Fitting a nanobody to a Pseudomonas diguanylate cyclase

How can a binder cover a greasy patch while satisfying the polar groups around it? That is the problem at this site on a Pseudomonas diguanylate cyclase, where a helix and neighbouring strands offer hydrophobic side chains beside charged residues and a loop with exposed backbone.

The target sequence is: MALLMLDIDRFKLINDNWGHSTGDEVLKHLATLCSALVRPQDLMARYGGEEFCVLMPGIGIEQASVMAETLRAAVAQSVCLPNPQTMLSTAPSPEVRLTISIGVAELLQDDCHSLEELVARADRRLYAAKQNGRNQVVADDALVAMRQT

The starting nanobody is: QVQLVESGGGSVQAGGSLRLSCVASGDTSRLREMGWFRQAPGKEREGVAALSKFYGKTYYADSVKGRFTVSLDNAKNTVYLQMNSLKPEDTALYYCAATPFILEDPLSDSFYLYWGQGTQVTVSA

Backbone model:
């Protein structure tokens, strides 16, 4: 059972430059893309603020990492076209381009003993993805360990 | 690619009843949460009642608890809102909403991806 923890890169800048109404449209855009790509049995849930997660039953870390990279690439190649009537007059563009960072963990391969431990592992790896330059997937602790020194 | 169409709105005297219907069409197999929201003139949109298919639970705003009932007919992809003991304060444009996301608060309009155009409910004194 694998978990993907996802966050929009620099979402505060999107809100600051286009306005919060456009930020909400960007969240819907992301959610729509992810919903179209995940498996029917995968569960999507909001996890506070602009973060959400995908719970993937029956697959290991390698297959979950492939799905995570598929989602990351799809978002990076996409364009959000928000309502021009609700965006700030100072908005830099009628289009919003965005990326996401993703942390991946798997219940057994990462030796998790609870859902809370699985979430914490994925969230720690999400944080590492952001620290390593954003727009990337982290599925192991090698890059996380390097940052702690 | 989910469309929601509300019906059943209208005018009724205080103490009356109405039943709203919302028919979902398109790719509905992934929907996890369905809900009813309302917006009165000059007010913010607020959650009224919701049904979580994932938790098997219904949720109600305090202002409607005991008077309104949300239900789902899976065979017809239709969610209902039975509104009893209507008050003038219930006058609003009522929206159906749905999402593939499991929500922490199904009465919050955050992460509801699909929305109907709304149906008017007017309750006269």
């Amino acid at each position: 059972m694998a978990l993907l923890m996802l966050d929009i890169d620099r979402f505060k800048l999107i809100n600051d430059n286009w306005g919060h109404s456009t930020g909400d449209e960007v969240l819907k855009h992301l959610a729509t893309l992810c919903s179209a790509l995940v498996r029917p049995q995968d569960l999507m849930a909001r996890y506070g603020g602009e973060e959400f997660c995908v719970l993937m039953p029956g697959i290991g870390i390698e297959q979950a990492s492939v799905m995570a990279e598929t989602l990351r690439a799809a978002v990076a190649q996409s364009v959000c076209l928000p309502n021009p009537q609700t965006m700030l007059s100072t908005a830099p563009s009628p289009e919003v381009r965005l990326t996401i960072s993703i942390g991946v963990a798997e219940l057994l391969q990462d030796d998790c003993h609870s859902l809370e431990e699985l979430v914490a592992r994925a969230d720690r790896r999400l944080y590492a993805a952001k620290q390593n330059g954003r727009n990337q997937v982290v599925a192991d602790d090698a890059l996380v360990a390097m940052r702690q020194t | 690619q989910v469309q929601l169409v509300e019906s059943g709105g209208g005018s009724v005297q205080a103490g009356g009843s109405l039943r709203l219907s919302c028919v979902a069409s398109g790719d509905t197999s992934r929907l996890r949460e369905m809900g009813w929201f309302r917006q009165a003139p000059g007010k913010e949109r607020e959650g009224v009642a919701a049904l979580s298919k994932f938790y098997g639970k219904t949720y109600y705003a305090d202002s409607v608890k005991g008077r309104f009932t949300v239900s789902l007919d899976n065979a017809k992809n239709t969610v209902y809102l039975q509104m009893n003991s209507l008050k003038p304060e219930d006058t609003a444009l009522y929206y159906c909403a749905a999402t593939p996301f499991i929500l922490e608060d199904p009465l919050s309009d955050s992460f509801y991806l699909y929305w109907g155009q709304g149906t008017q409910v007017t309750v006269s004194a």

Numbering is sequential along each chain rather than by an antibody scheme. Every structure and binding outcome here is computed, not measured.

After p.Phe101Val, how well does the nanobody bind? Probably far better than at the start. In CDR3, phenylalanine lies against the target's Ala31, Met44, Ala45 and Phe52, while valine reaches only Ala45. The binder's Pro100 leaves target Met44, and its Ile102 loses a backbone hydrogen bond to target Arg46. In CDR1, however, Arg30 gains contact with the target's Pro40, and Arg32 hydrogen-bonds to the backbone of Pro40 and Asp42. Removing the ring may let the nanobody settle toward that loop. This becomes the working design.

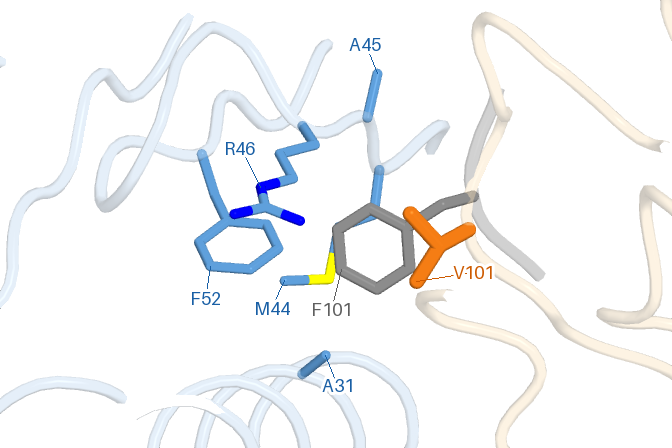
The p.Phe101Val change, old side chain gray and new orange, with target Ala31, Met44, Ala45, Arg46 and Phe52 in blue. These views use one predicted model apiece and draw its polar contacts as dashes; the description keeps to bonds found in a majority of the models.

Is p.Arg30Leu/p.Leu113Ala likely to strengthen binding? No, it probably weakens it greatly. Arg30 hydrogen-bonds to the backbone of the target's Ser35 and Val38, and CDR3's Leu113 rests on Lys28, Ala31 and Thr32 of the target helix. The variant has no reliable pose, and either change could be responsible. Both are dropped.

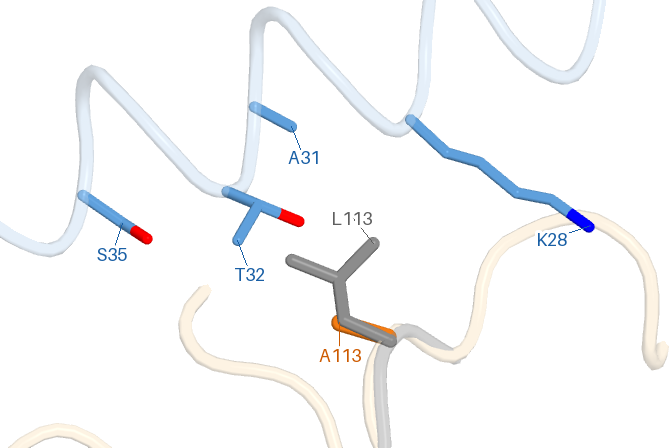
The p.Leu113Ala change, overlaid on the earlier design's pose, beside target Lys28, Ala31, Thr32 and Ser35.

What does p.Phe111Tyr do to binding? It is predicted to reduce it sharply. This CDR3 phenylalanine touches the target's Leu27, Lys28, Ala31, Arg46 and Phe52; tyrosine loses Lys28 and Ala31. Its hydroxyl finds no hydrogen-bond partner on the target and may be costly to bury, so phenylalanine stays.

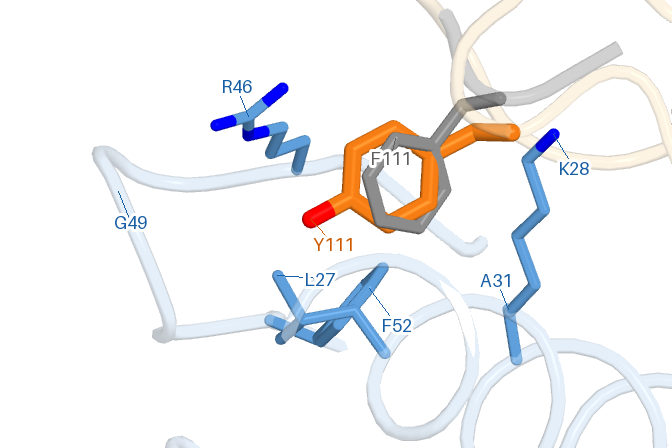
The p.Phe111Tyr change among target Leu27, Lys28, Ala31, Arg46 and Phe52.

Should p.Leu113Tyr bind better or worse than the working design? Much worse, according to the prediction. Leucine's fit against the target's Lys28, Ala31 and Thr32 gives way to an uncertain placement of the nanobody. A long, flat ring may suit this helix face poorly, and the change is discarded.

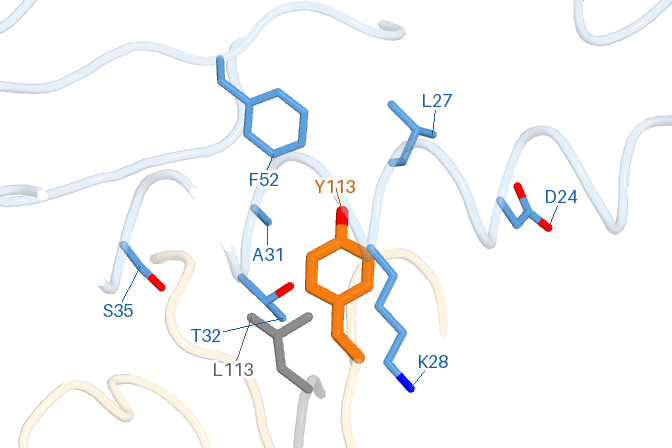
The p.Leu113Tyr change near target Lys28, Ala31, Thr32 and Ser35.

Does p.Pro100Trp show enhanced affinity? No, computed affinity is greatly diminished. Pro100, in CDR3, sits against the target's Ser35, whereas the tryptophan design cannot be positioned with confidence. Proline is small and restricts the backbone, so added bulk or altered loop shape could be the cause. Proline remains.

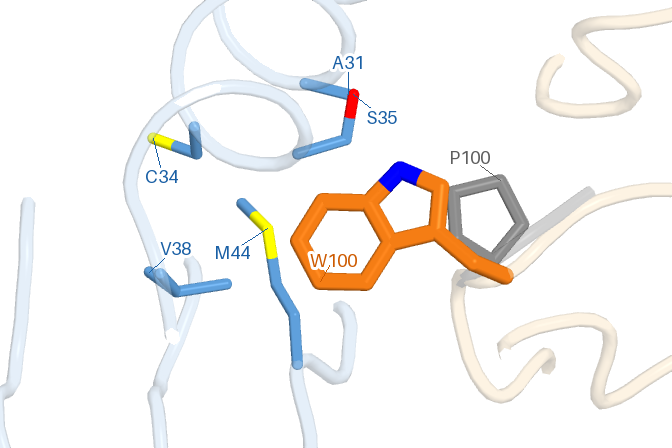
The p.Pro100Trp change near target Ala31, Ser35, Val38 and Met44.

Is p.Ser29Tyr expected to increase affinity? No, a decrease is expected. Serine in CDR1 only grazes the target's Pro40. Tyrosine packs against it, but the binder's Arg30 loses its own contact there. The new contact seems to come at a neighbour's expense, and it is not kept.

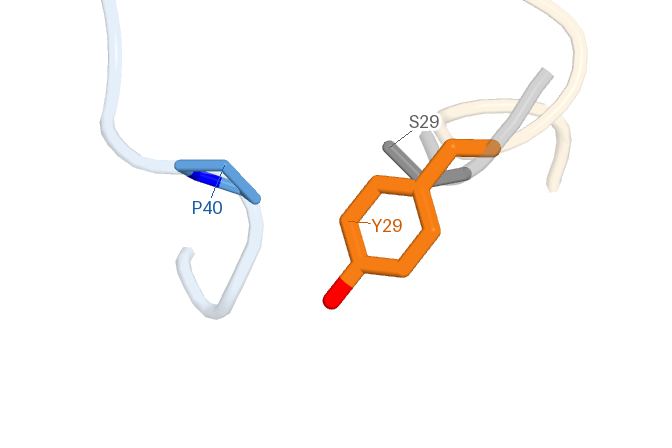
The p.Ser29Tyr change beside target Pro40.

With p.Arg30Leu alone, how well does the nanobody bind? Probably far less well than the working design, and no dependable pose emerges. Leucine's side chain cannot donate the hydrogen bonds that arginine makes to the backbone of target Ser35 and Val38, which suggests they anchor CDR1. Arginine stays. Since this change suffices for a large predicted loss, the earlier pair says little about alanine at binder position 113.

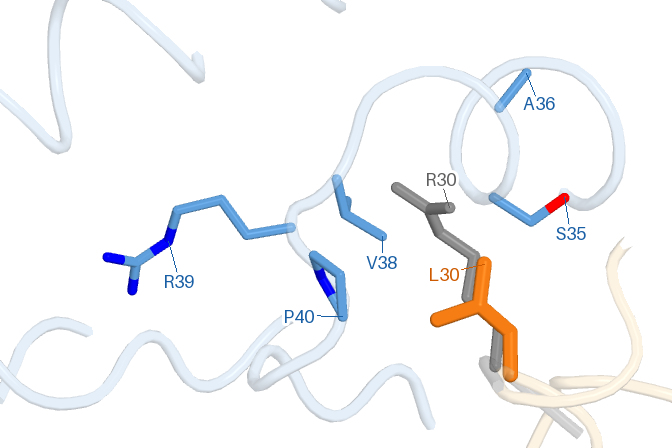
The p.Arg30Leu change beside target Ser35, Ala36, Val38, Arg39 and Pro40.

Is p.Phe54Ile likely to strengthen binding? No, it probably weakens it. Both side chains at this CDR2 position contact the target's Leu43. Elsewhere, the backbone of binder Ser110 gains a hydrogen bond to target Lys28, while binder Phe111 leaves target Ala31. The broader ring may cover Leu43 better, and it is retained.

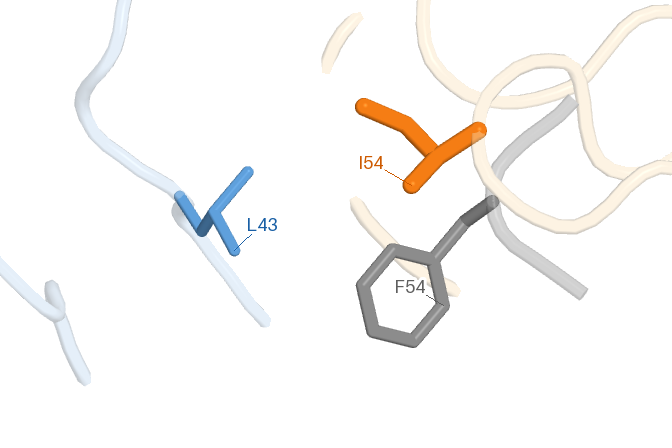
The p.Phe54Ile change against target Leu43.

What is the binding consequence of p.Glu33Ser/p.Pro100Ile? A large predicted reduction. Neither side chain at CDR1 position 33 touches the target steadily, and isoleucine, like proline, meets target Ser35. The binder's Ile102 regains its backbone bond to target Arg46, but Arg30 loses its hydrogen bond to target Val38, and Arg32 those to target Pro40 and Asp42. Binder Asp109 also nears the like-charged target Asp24. Lost anchoring and repulsion may both matter, though neither change can be singled out. The pair is set aside.

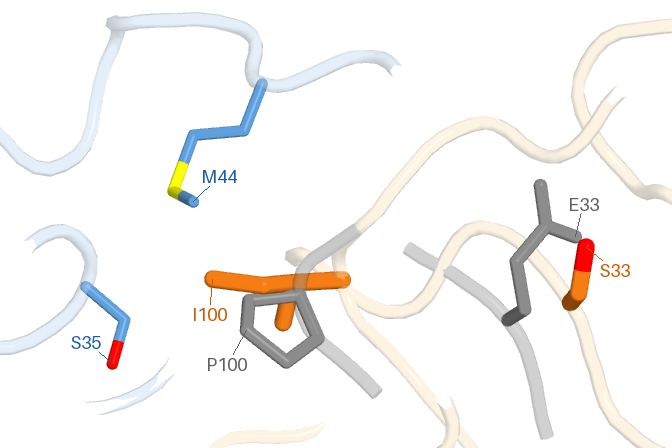
The p.Glu33Ser/p.Pro100Ile design, shown with target Ser35 and Met44.

Should p.Arg32Tyr/p.Val101Met bind better or worse than the working design? It should bind far worse. Tyrosine keeps arginine's hydrogen bond to the target's Pro40 and its contact with Leu43, but not the bond to Asp42. Methionine extends valine's reach from target Ala45 to Ala31, Met44 and Phe52, while binder Ile102 leaves Ala45. The contacts do not reveal which change is costly, and neither is kept.

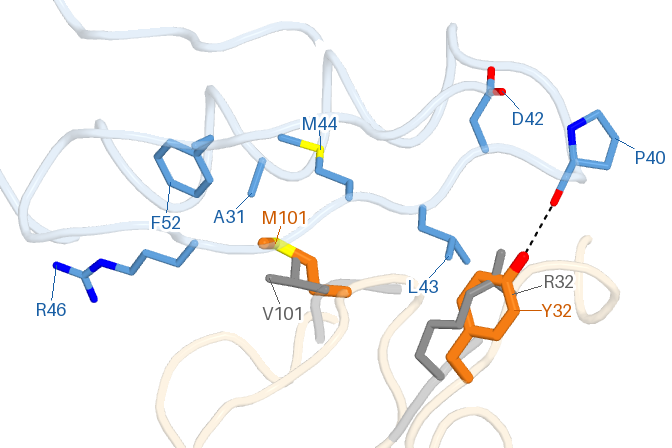
The p.Arg32Tyr/p.Val101Met design with target Ala31, Pro40, Asp42, Leu43, Met44 and Phe52.

Does p.Leu113Arg show enhanced affinity? No, predicted affinity falls steeply, and the pose becomes uncertain. Arginine would bring positive charge to where leucine touches the target's Lys28, Ala31 and Thr32. Together with the tyrosine result, this suggests a preference for a compact, nonpolar side chain. Leucine stays.

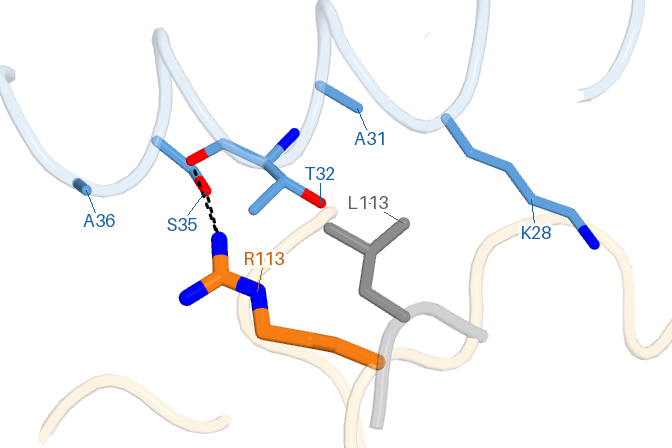
The p.Leu113Arg change near target Lys28, Ala31, Thr32 and Ser35.

Is p.Arg30Lys/p.Pro100Arg expected to increase affinity? No, a large decrease is expected. Lysine preserves arginine's contacts and adds a hydrogen bond to the backbone of target Ala36. The new Arg100 still meets target Ser35, while binder Arg32 slips off target Leu43. These contacts hardly explain the loss. Every design replacing Pro100 so far fares badly, which casts suspicion there without clearing lysine. Both changes are dropped.

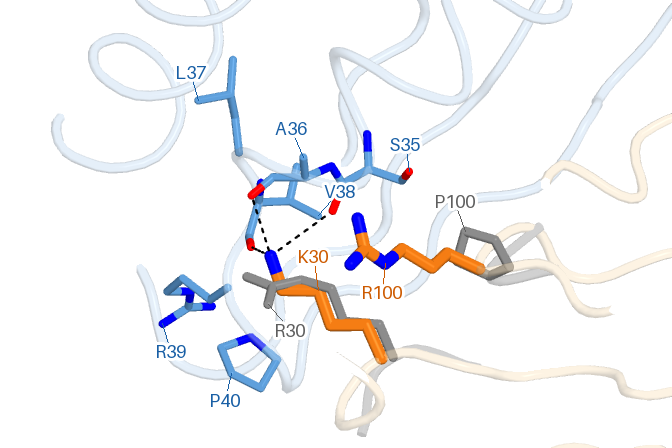
The p.Arg30Lys/p.Pro100Arg design with target Ser35, Ala36, Val38 and Pro40.

After p.Ile102Arg, how well does the nanobody bind? Probably far less well. This CDR3 isoleucine lies on the target's Leu43 and Ala45 and pairs its backbone with that of Met44. Arginine leaves no trustworthy pose, perhaps because a long, charged side chain disturbs this nonpolar strand contact. Isoleucine is retained.

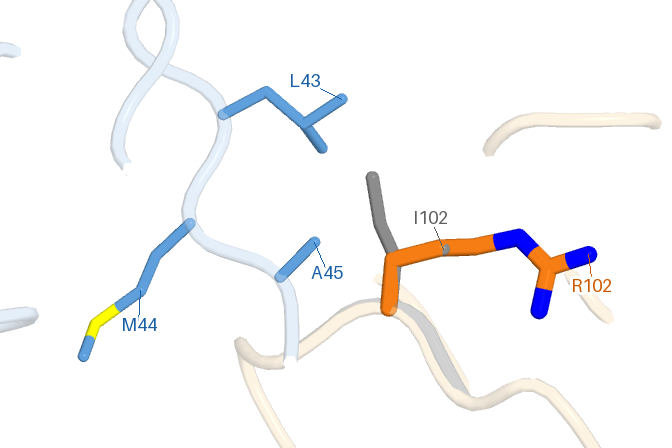
The p.Ile102Arg change beside target Leu43, Met44 and Ala45.

Is p.Arg32Lys/p.Val101Leu likely to strengthen binding? Yes, that is likely. Lysine keeps the hydrogen bond to the target's Pro40 backbone but gives up Asp42 and Leu43. Leucine trades target Ala45 for Ala31 and Phe52, and binder Ile102 also leaves Ala45. Leucine may fill the space between helix and strand better than valine, although the credit belongs to the pair. Both changes enter the working design.

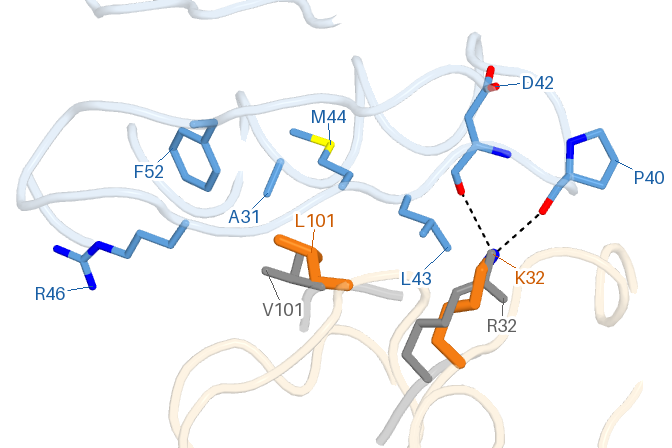
The p.Arg32Lys/p.Val101Leu design with target Ala31, Pro40, Asp42, Leu43 and Phe52.

What does p.Phe111Met do to binding? It is predicted to enhance it. Methionine keeps the target's Lys28, Arg46 and Phe52 while releasing Leu27 and Ala31. Shedding contacts therefore need not hurt here. A flexible, nonpolar chain may fit more comfortably than either ring, with no hydroxyl to bury. The working design takes on Met111.

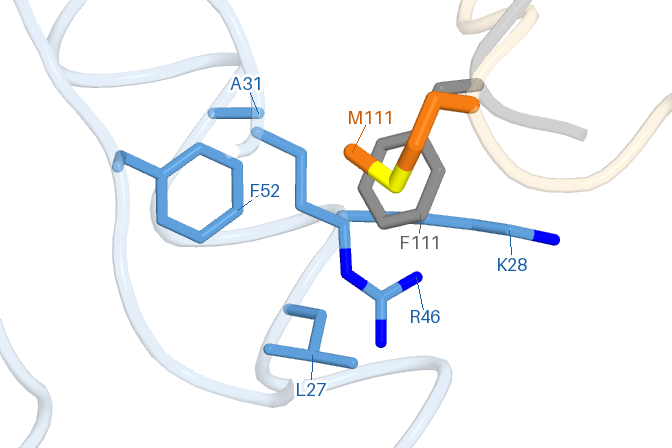
The p.Phe111Met change among target Leu27, Lys28, Ala31, Arg46 and Phe52.

Should p.Leu101Phe bind better or worse than the working design? Far worse, by the prediction. Leucine now touches the target's Ala31, Met44 and Phe52. Phenylalanine adds Ala45, and binder Pro100 returns to target Met44, as in the starting nanobody. The ring ranks below both valine and leucine despite touching more, which suggests crowding. Leucine stays.

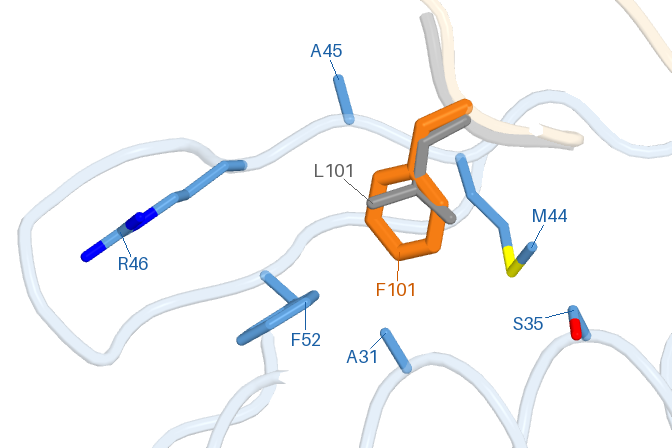
The p.Leu101Phe change among target Ala31, Met44, Ala45, Arg46 and Phe52.

Does p.Ser110Glu show enhanced affinity? No, predicted affinity is comparable. This CDR3 serine merely brushes the target's Lys28 and Arg46, and glutamate forms a salt bridge with Arg46. The cost of stripping water from both charges may offset their attraction. The change is not carried forward.

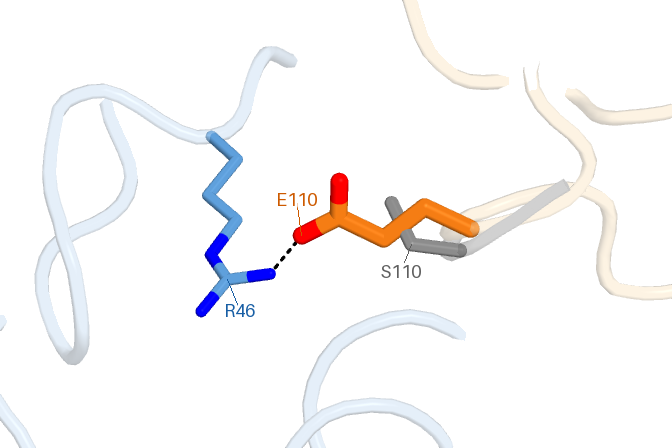
The p.Ser110Glu change beside target Arg46.

The best design overall carries p.Arg32Lys/p.Phe101Leu/p.Phe111Met relative to the start. It is predicted to bind far better than the starting nanobody, with a confidently modelled interface.

Its sequence is: QVQLVESGGGSVQAGGSLRLSCVASGDTSRLKEMGWFRQAPGKEREGVAALSKFYGKTYYADSVKGRFTVSLDNAKNTVYLQMNSLKPEDTALYYCAATPLILEDPLSDSMYLYWGQGTQVTVSA

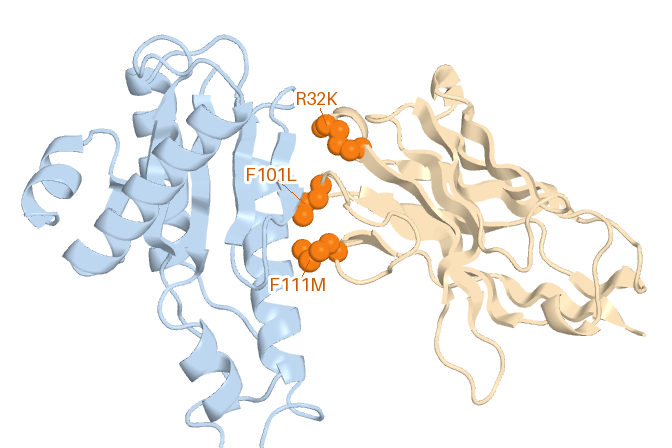
The final complex, with the target pale blue, the nanobody pale orange and side chains that differ from the start as orange spheres.

What does this target want from a binder? The predictions favor a nonpolar CDR3 core of moderate bulk. Leu101 meets the target's Ala31, Met44 and Phe52, and flexible Met111 meets Lys28, Arg46 and Phe52. Leu113 covers the helix, Ile102 lies along the strand with a backbone hydrogen bond, and Pro100 rests on target Ser35. Around this core, they favor an aromatic Phe54 on target Leu43 and hydrogen-bond donors facing the target's backbone: Arg30 for Ser35 and Val38, and Lys32, tested only alongside Leu101, for Pro40.

On the binder, the predictions argue against phenylalanine at 101, tyrosine at 29, 111 or 113, arginine at 102 or 113, leucine at 30 and replacing Pro100. An added salt bridge or a longer list of contacts does not by itself improve predicted binding, which seems to depend more on a core that fits without crowding.